Nanobody design against the antirestriction protein ArdA

The target was the antirestriction protein ArdA from Eubacteriales, possibly a single domain of it.

Target sequence: MFKDIYSKYKTKIDAALEDYINELQDEYRELSNEDCIEITNIYADEIMSINAVYSNFENAAEETARSLGFVNDMNEAYFDFELFENSLRDNENYIELPSGVVVYITR

Starting nanobody, numbered sequentially rather than by an antibody scheme: QVQLAESGGGLVQPGGSLRLSCSASGGFDSIDFNGWYRQAPGKQRELVASIQNNENGVTNYADSVKGRFTISRDNVEKRVYLEMNNLKPEDTAVYYCNALKRGDLYWGQGTQVTVSS

Predicted structure:
């Protein structure tokens, strides 16, 4: 699948990155072919790994805040998810892909 | 990067009070959330209180500390405080401050609070 995208768009990647992105797309069906092209453009410059994939920034904020214990079922009505989401958006290692999918990377 | 340091822990009798302080160097004004967590021996780290760095400064507390603990933020001194009143033996733990800045989480090294007669 991604190998076909590479041929079509002439994106320059090495074989290890291509295999990694194909495996990632197999695991996360939300990733569109366009998302994978954007990942390869960024990876050619600076990405060492992709640590998490979220359906959108709202999902990234909720999952991360809940994982950290800032939010639970008892307090979620009072939690400022927009502030938390904007905090993640300001982080250069959270990348919004063309489909709206968000990846968290190590550079 | 943010460096956090806690102080104010110690040994106190039940019913007593302590005030924990968390100093922040590097980027205090850009911190989005601050929290106090605690970890008793053999237990997981748990949230005690949090404060949002927005216009209302909305706070949140664990049920076990509501009415007894108060979190606050001093933007001039660049410190976050936890006032602990009516302390109980079950409050005994290492207390950690943290900060969320631009999606990255920073932790202090912790300060011991021991409540014992």
């Amino acid at each position: 699948m991604f190998k076909d995208i590479y041929s079509k768009y002439k994106t320059k990647i090495d074989a290890a990155l291509e295999d990694y992105i194909n495996e990632l797309q197999d695991e996360y069906r939300e990733l569109s072919n366009e998302d994978c092209i954007e990942i390869t453009n960024i990876y050619a410059d600076e990405i060492m790994s992709i640590n998490a994939v979220y359906s959108n920034f709202e999902n990234a904020a909720e999952e991360t805040a809940r994982s950290l214990g800032f939010v639970n079922d008892m307090n979620e009505a009072y939690f400022d998810f927009e502030l938390f989401e904007n905090s993640l958006r300001d982080n250069e290692n959270y990348i919004e892909l063309p489909s709206g999918v968000v990846v968290y990377i190590t550079r | 990067q943010v460096q956090l340091a806690e102080s104010g822990g110690g040994l106190v009798q039940p019913g007593g009070s302590l005030r924990l302080s968390c100093s922040a160097s590097g980027g205090f004004d850009s911190i989005d959330f601050n929290g106090w967590y605690r970890q008793a021996p053999g237990k997981q780290r748990e949230l005690v209180a949090s404060i949002q760095n927005n216009e209302n400064g909305v706070t949140n507390y664990a049920d076990s500390v509501k009415g007894r603990f108060t979190i606050s933020r001093d933007n001039v001194e660049k410190r976050v405080y936890l006032e602990m009143n009516n302390l109980k033996p079950e409050d005994t733990a290492v207390y950690y401050c943290n900060a969320l800045k631009r999606g990255d989480l920073y932790w202090g090294q912790g300060t011991q609070v021991t409540v014992s007669s």

All structures and binding effects described here were inferred by computation, not observed in experiments.

Step 1. For the Q52→L variant, in the binder's CDR2, the interface with the target was predicted to be worse than that of the parent sequence (the best design so far, here the starting one). Leucine removed an amide able to donate and accept hydrogen bonds. Neither design could be placed reliably on the target, so no contacts explained the difference.

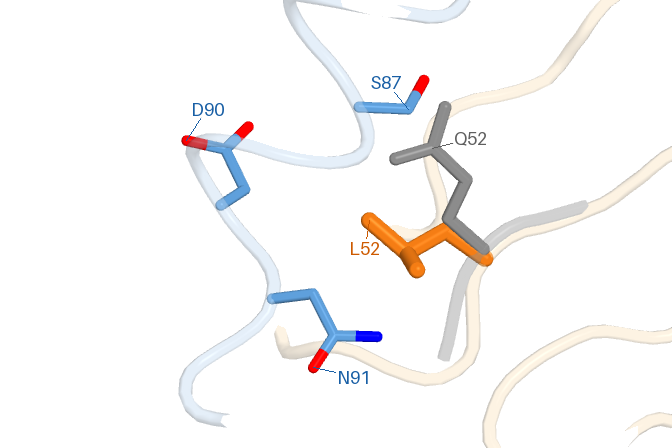
Q52→L near target S87, D90 and N91, with the old binder laid onto the new pose and, as in all close-ups, the old side chain gray, the new one orange and target residues blue. Only one of the repeated predictions is pictured each time, with dashes for its possible hydrogen bonds; a bond that most other predictions lack is treated as absent in the text.

Step 2. With D104→S in CDR3, the computed interface was about equal to that of the parent sequence. Trading a negative charge for a small hydroxyl group left the binding position unresolved, and the substitution was not kept.

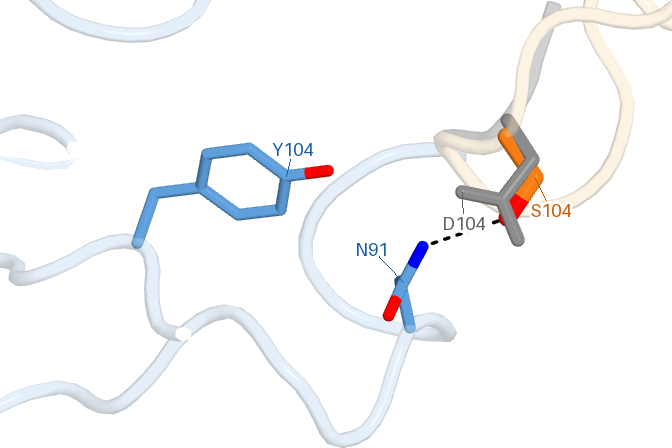
The binder's D104→S with target N91 and Y104.

Step 3. The L100→F variant, also in CDR3, was predicted to be a better binder than the parent sequence. The model now settled on a pose, with F100 against target L68, F84, S87 and L88, all in helices, and the loop residue F70. This patch was largely hydrophobic, and a broad, flat ring probably covered it better than leucine could. The variant became the parent sequence.

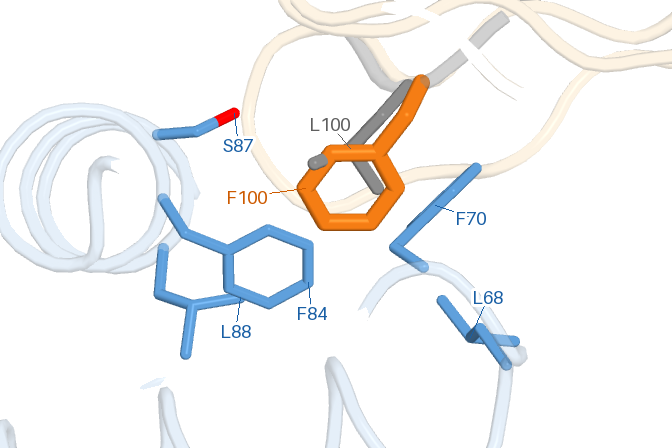
L100→F with target L68, F70, F84, S87 and L88.

Step 4. For F33→W in CDR1, modelled binding was worse. F33 had nestled against target F70, F79, L83 and F84, a cluster of three aromatic rings and a leucine. With tryptophan, no dependable pose remained. The larger indole may have been too bulky for a site that suited a single ring.

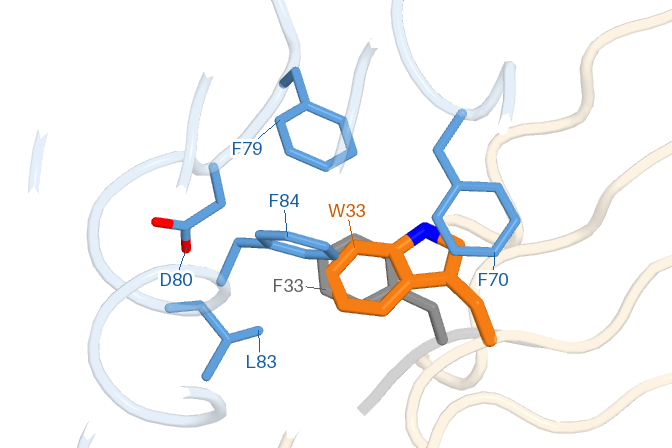
F33→W with target F70, F79, D80, L83 and F84.

Step 5. F100→W gave an interface predicted to be worse than that of the parent sequence. W100 still lay against target L68, F70, F84 and L88, reached T64, and hydrogen-bonded to S87 where F100 had packed. Elsewhere, binder N54 gained contact with target L83, but D32 lost its contacts with L83 and S87, and Q52 its hydrogen bond to the backbone of target D80. Accommodating the larger ring plausibly displaced the neighbouring loops.

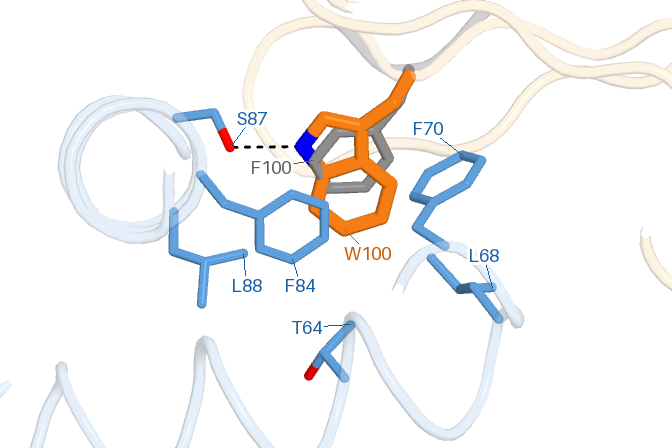
F100→W with target T64, L68, F70, F84, S87 and L88.

Step 6. The D104→E variant was expected to bind about as well as the parent sequence. Both acids hydrogen-bonded to N91, in a target loop, and the longer glutamate also rested against it. That added contact brought no clear benefit, and the parent sequence stayed unchanged.

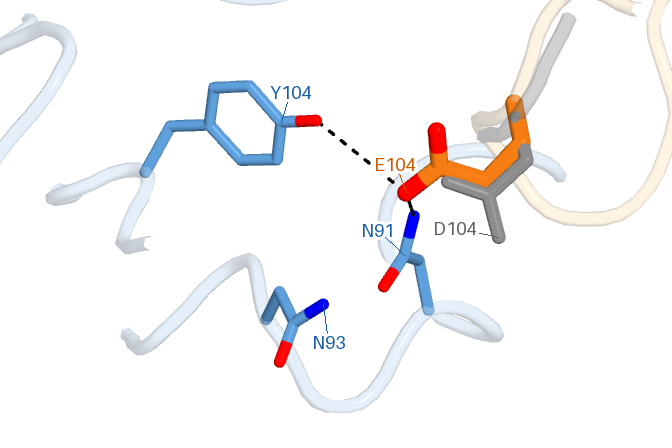
The binder's D104→E with target N91, N93 and Y104.

Step 7. For the F100→S variant, the prediction was weaker binding. The ring that had spanned target L68, F70, F84, S87 and L88 was gone, and the pose became uncertain. A small, polar serine presumably left this hydrophobic patch uncovered.

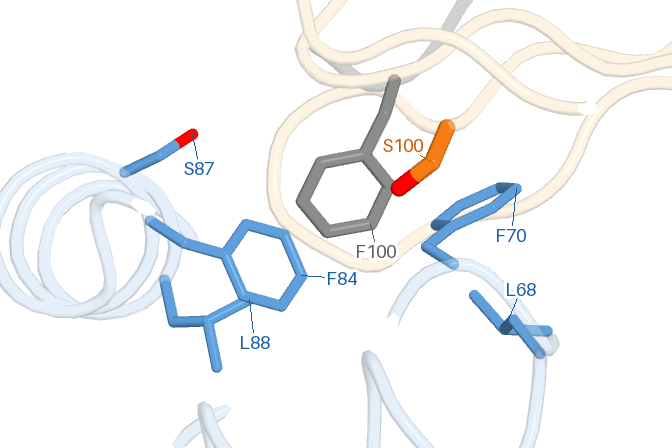
F100→S with target L68, F70, F84, S87 and L88.

Step 8. With L105→F in CDR3, the modelled interface was worse than that of the parent sequence. L105 had touched target L68, whereas the variant had no trustworthy placement. The substitution that had helped at position 100 thus did not transfer, perhaps because there was less room for a rigid ring at this edge of the patch.

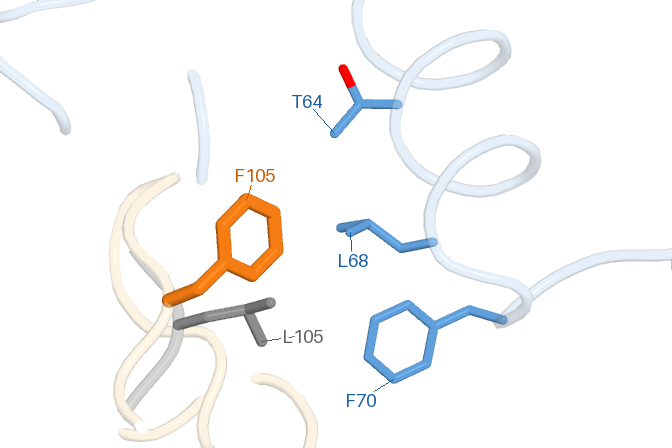
L105→F with target T64, L68 and F70.

Step 9. The variant combining N34→A in CDR1 with D104→E was predicted to be a better binder than the parent sequence. Position 34 only grazed target F70 before and after, and position 104 went from a hydrogen bond with target N91 to a faint contact. Elsewhere, binder Q52 came to rest against target F79 and D80, and V58 against F79. The D32 hydrogen bond to target S87, the N54 bond to D80 and the F100 contact with S87 were lost. Since D104→E alone had been neutral, the gain probably involved A34, perhaps through a resettling of the loops, but A34 was not tested alone. Both substitutions were carried forward.

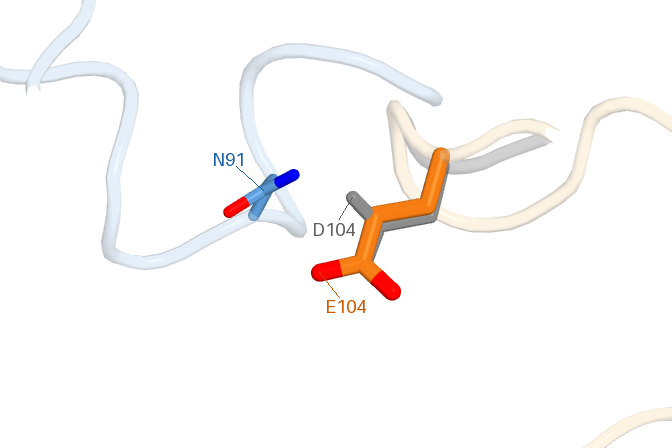
D104→E with target N91.

Step 10. For F33→W on this new parent sequence, the interface was computed to be worse. This time a pose held, and W33 met the same target residues as F33: F70, F79, L83 and F84. Binder D32 gained a hydrogen bond to target S87, and N60 one to the F70 backbone. However, D32 left target L83, and S50 and Q52 lost their bonds to the backbones of target G69 and D80. The extra bulk apparently disturbed its surroundings without reaching any new partner.

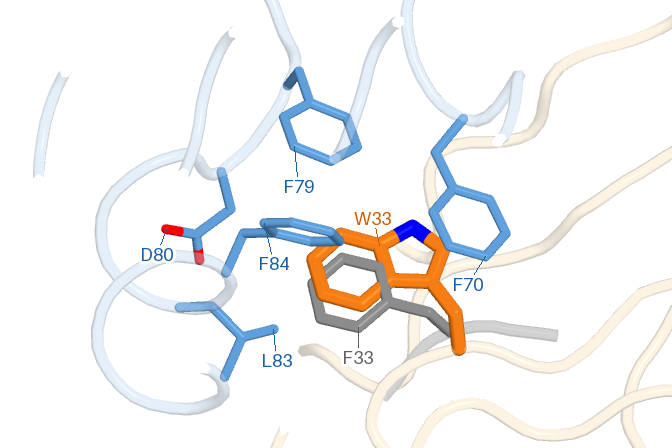
F33→W with target F70, F79, D80, L83 and F84.

Step 11. V58→I in CDR2 together with R102→N in CDR3 gave a predicted interface far worse than that of the parent sequence. V58 had touched target N75, Y78 and F79, while I58 kept only Y78. N102, like R102, bonded through its backbone to target S87 and N91 and lay against D90, but offered that acid no positive charge. Binder D32 gained a hydrogen bond to S87 and left L83, Q52 lost packing with D80, and T59 lost its backbone bond to N75. Either substitution, or both, could have caused the drop.

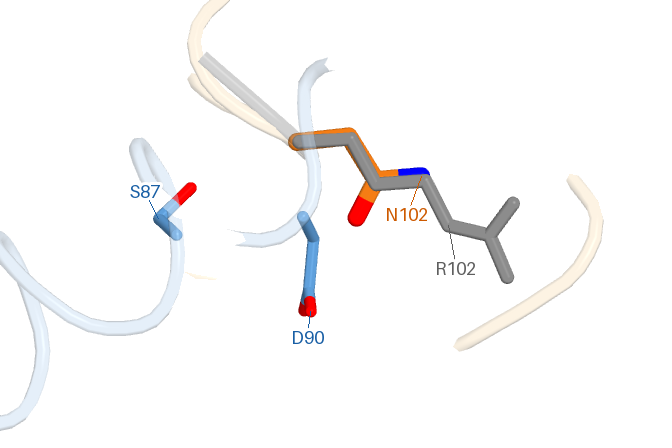
R102→N with target S87 and D90.

Step 12. The S50→I variant, in CDR2, was predicted to bind better than the parent sequence. S50 had hydrogen-bonded to the backbone of target G69 and touched F70. Isoleucine kept only the F70 contact, but a hydrocarbon side chain probably suited that aromatic ring well enough to outweigh the lost bond. Binder D32 gained packing and a hydrogen bond with target S87, and Q52 a bond to the Y78 backbone, while the contacts of L47 with G69, Q52 with F79 and V58 with N75 disappeared. I50 entered the parent sequence.

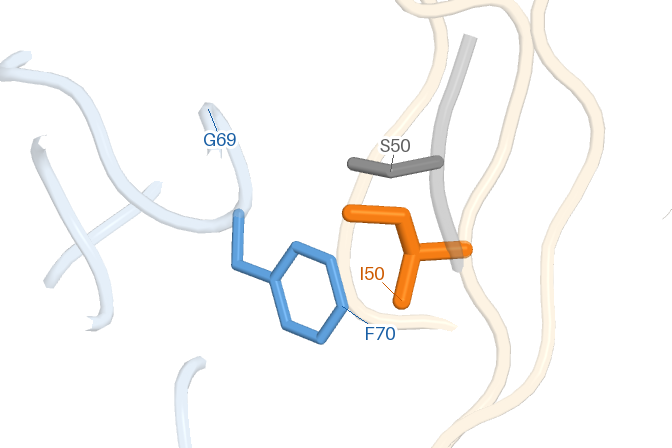
S50→I with target G69 and F70.

Step 13. For F33→W in the presence of I50, modelled binding was far worse. W33 again lay among target F70, F79, L83 and F84. Binder R102 gained a hydrogen bond to the backbone of target D90, but D32 lost L83, Q52 lost its bond to the Y78 backbone, and F100 lost L88. Tryptophan had now fared worse in three backgrounds, which suggested a size limit at this site.

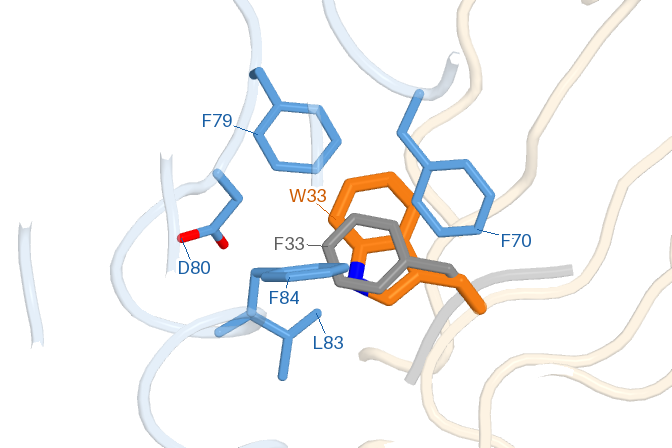
F33→W with target F70, F79, D80, L83 and F84.

Step 14. Reverting with F100→L gave an interface expected to be worse than that of the parent sequence. Of the patch formed by target L68, F70, F84, S87 and L88, leucine reached only F84. New contacts elsewhere did not compensate: a hydrogen bond from binder Y37 to the G69 backbone, and packing of E104 on N91 and L105 on L68. Hydrophobicity alone seemed insufficient here, since leucine covered too little and tryptophan had probably been too large.

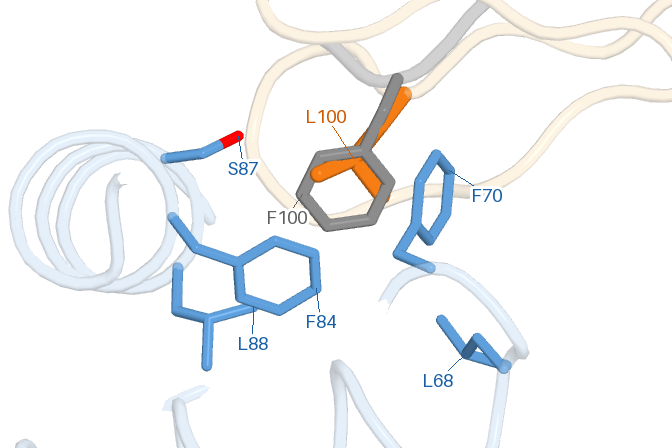
F100→L with target L68, F70, F84, S87 and L88.

Step 15. The Q52→Y variant was predicted to be a far worse binder than the parent sequence. Q52 had hydrogen-bonded to the backbones of target Y78 and D80, and with tyrosine the model found no convincing pose. Tyrosine can also form hydrogen bonds, but its hydroxyl sits at the end of a rigid ring and probably could not reproduce the geometry of the slim, flexible amide.

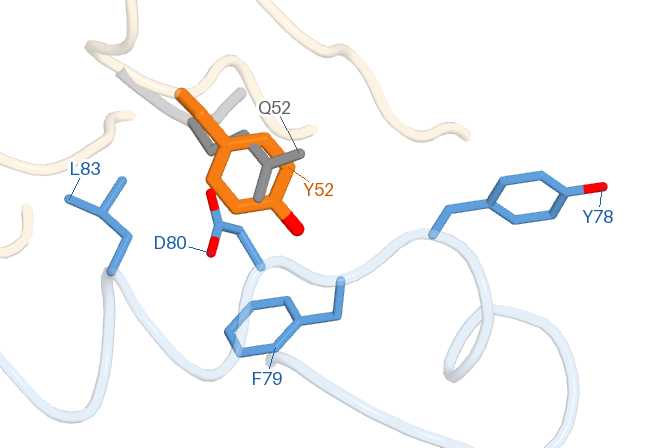
Q52→Y with target Y78, F79, D80 and L83.

Step 16. For the I50→L variant, the computed interface was better. Both isomers lay against target F70, but with leucine, binder L47 also reached F70 and Q52 regained contact with target F79. Leucine branches one carbon farther from the backbone, which may have let its neighbours settle closer to the target loop. L50 was carried forward.

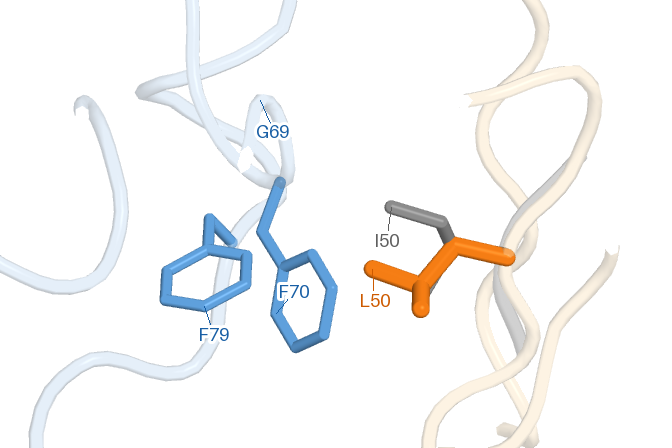
I50→L with target G69, F70 and F79.

Step 17. With Q52→K, the predicted interface was far worse than that of the parent sequence. Glutamine had bonded to the backbones of target Y78 and D80 and rested on F79, whereas the lysine variant could not be positioned with confidence. A positive charge near D80 might have looked attractive, but the bonds here were to main-chain atoms. Leucine, tyrosine and lysine all lacked the amide, a plausible common reason for their results.

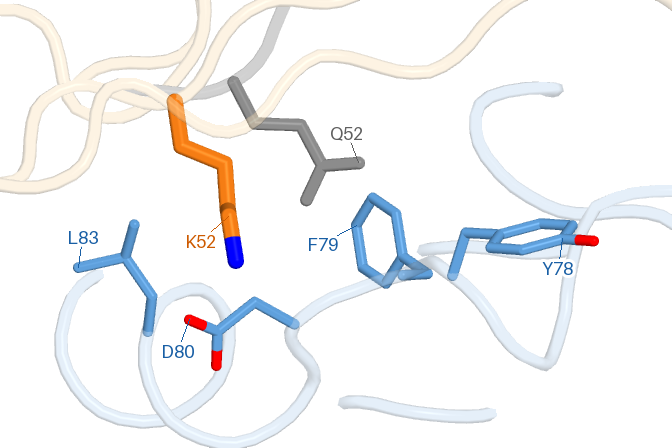
Q52→K with target Y78, F79, D80 and L83.

Step 18. The variant with D32→Q in CDR1 and F100→I was expected to bind far worse than the parent sequence. D32 had touched target L83 and S87 and hydrogen-bonded to the latter, while F100 had covered its hydrophobic patch. No reliable pose survived. Losing the ring fitted the earlier results at position 100, but the effect of Q32 could not be separated from it.

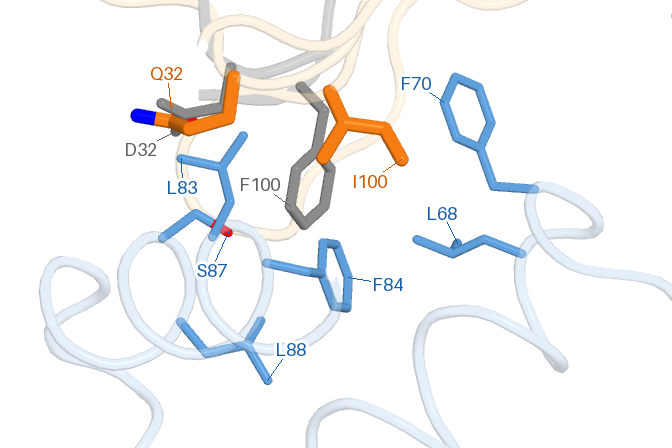
F100→I and D32→Q with target L68, F70, L83, F84, S87 and L88.

Step 19. For the V58→L variant, predicted binding was essentially unchanged. V58 had only brushed target Y78, and the longer leucine made fuller contact with it. That contact evidently added little, and valine was retained.

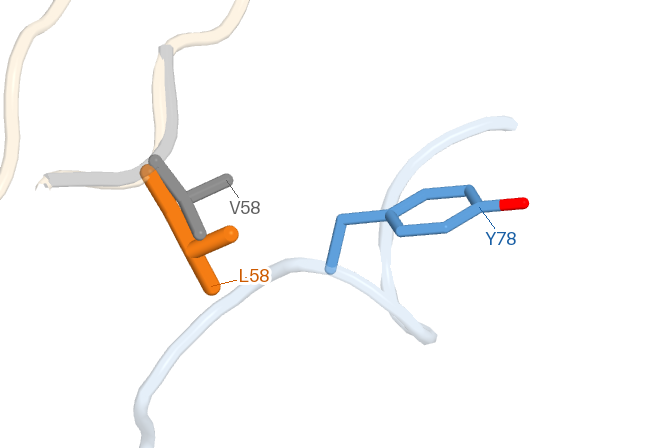
V58→L with target Y78.

The best design overall was the one from step 16, carrying N34→A, S50→L, L100→F and D104→E relative to the start. It was predicted to bind far better than the starting nanobody, although its modelled interface was only moderately confident.

Final sequence: QVQLAESGGGLVQPGGSLRLSCSASGGFDSIDFAGWYRQAPGKQRELVALIQNNENGVTNYADSVKGRFTISRDNVEKRVYLEMNNLKPEDTAVYYCNAFKRGELYWGQGTQVTVSS

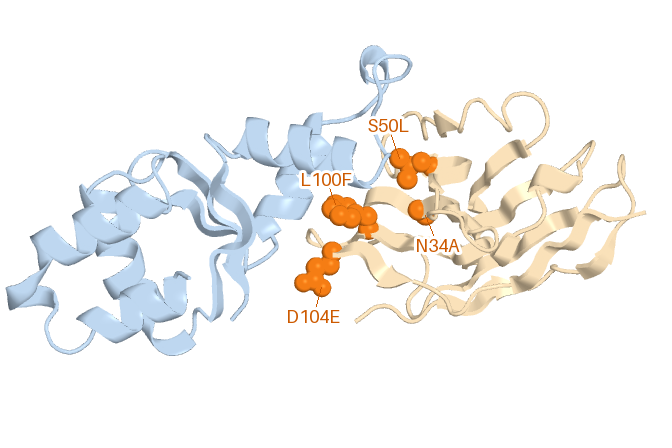
The whole final complex, with the target pale blue, the binder pale orange and the side chains that differ from the start as orange spheres.

The predictions favored a binder that covered the target's hydrophobic surface around F70 and F84 with closely fitting side chains. Two binder phenylalanines carried this core: F100 against target L68, F70, F84, S87 and L88, and F33 against F70, F79, L83 and F84. At binder position 50, leucine was preferred to isoleucine, and isoleucine to serine. It joined the framework residues Y37 and L47 around target F70.

Around that core, the predictions favored glutamine at binder position 52, bonding to the backbones of target Y78 and D80. The final model also had binder D32 and the backbones of R102 and G103 bonding to target S87, with R102 reaching D90 and N91, though none of these binder residues was tested alone. Alanine at position 34 was favored in combination with E104, while the single substitutions at positions 58 and 104 made little difference.

The predictions argued against tryptophan at positions 33 and 100, smaller non-aromatic residues at 100, phenylalanine at 105, and leucine, tyrosine or lysine at 52. They also disfavored the pairs V58→I with R102→N and D32→Q with F100→I. Overall, they favored side chains of the right size and shape over added bulk or an extra contact at the rim.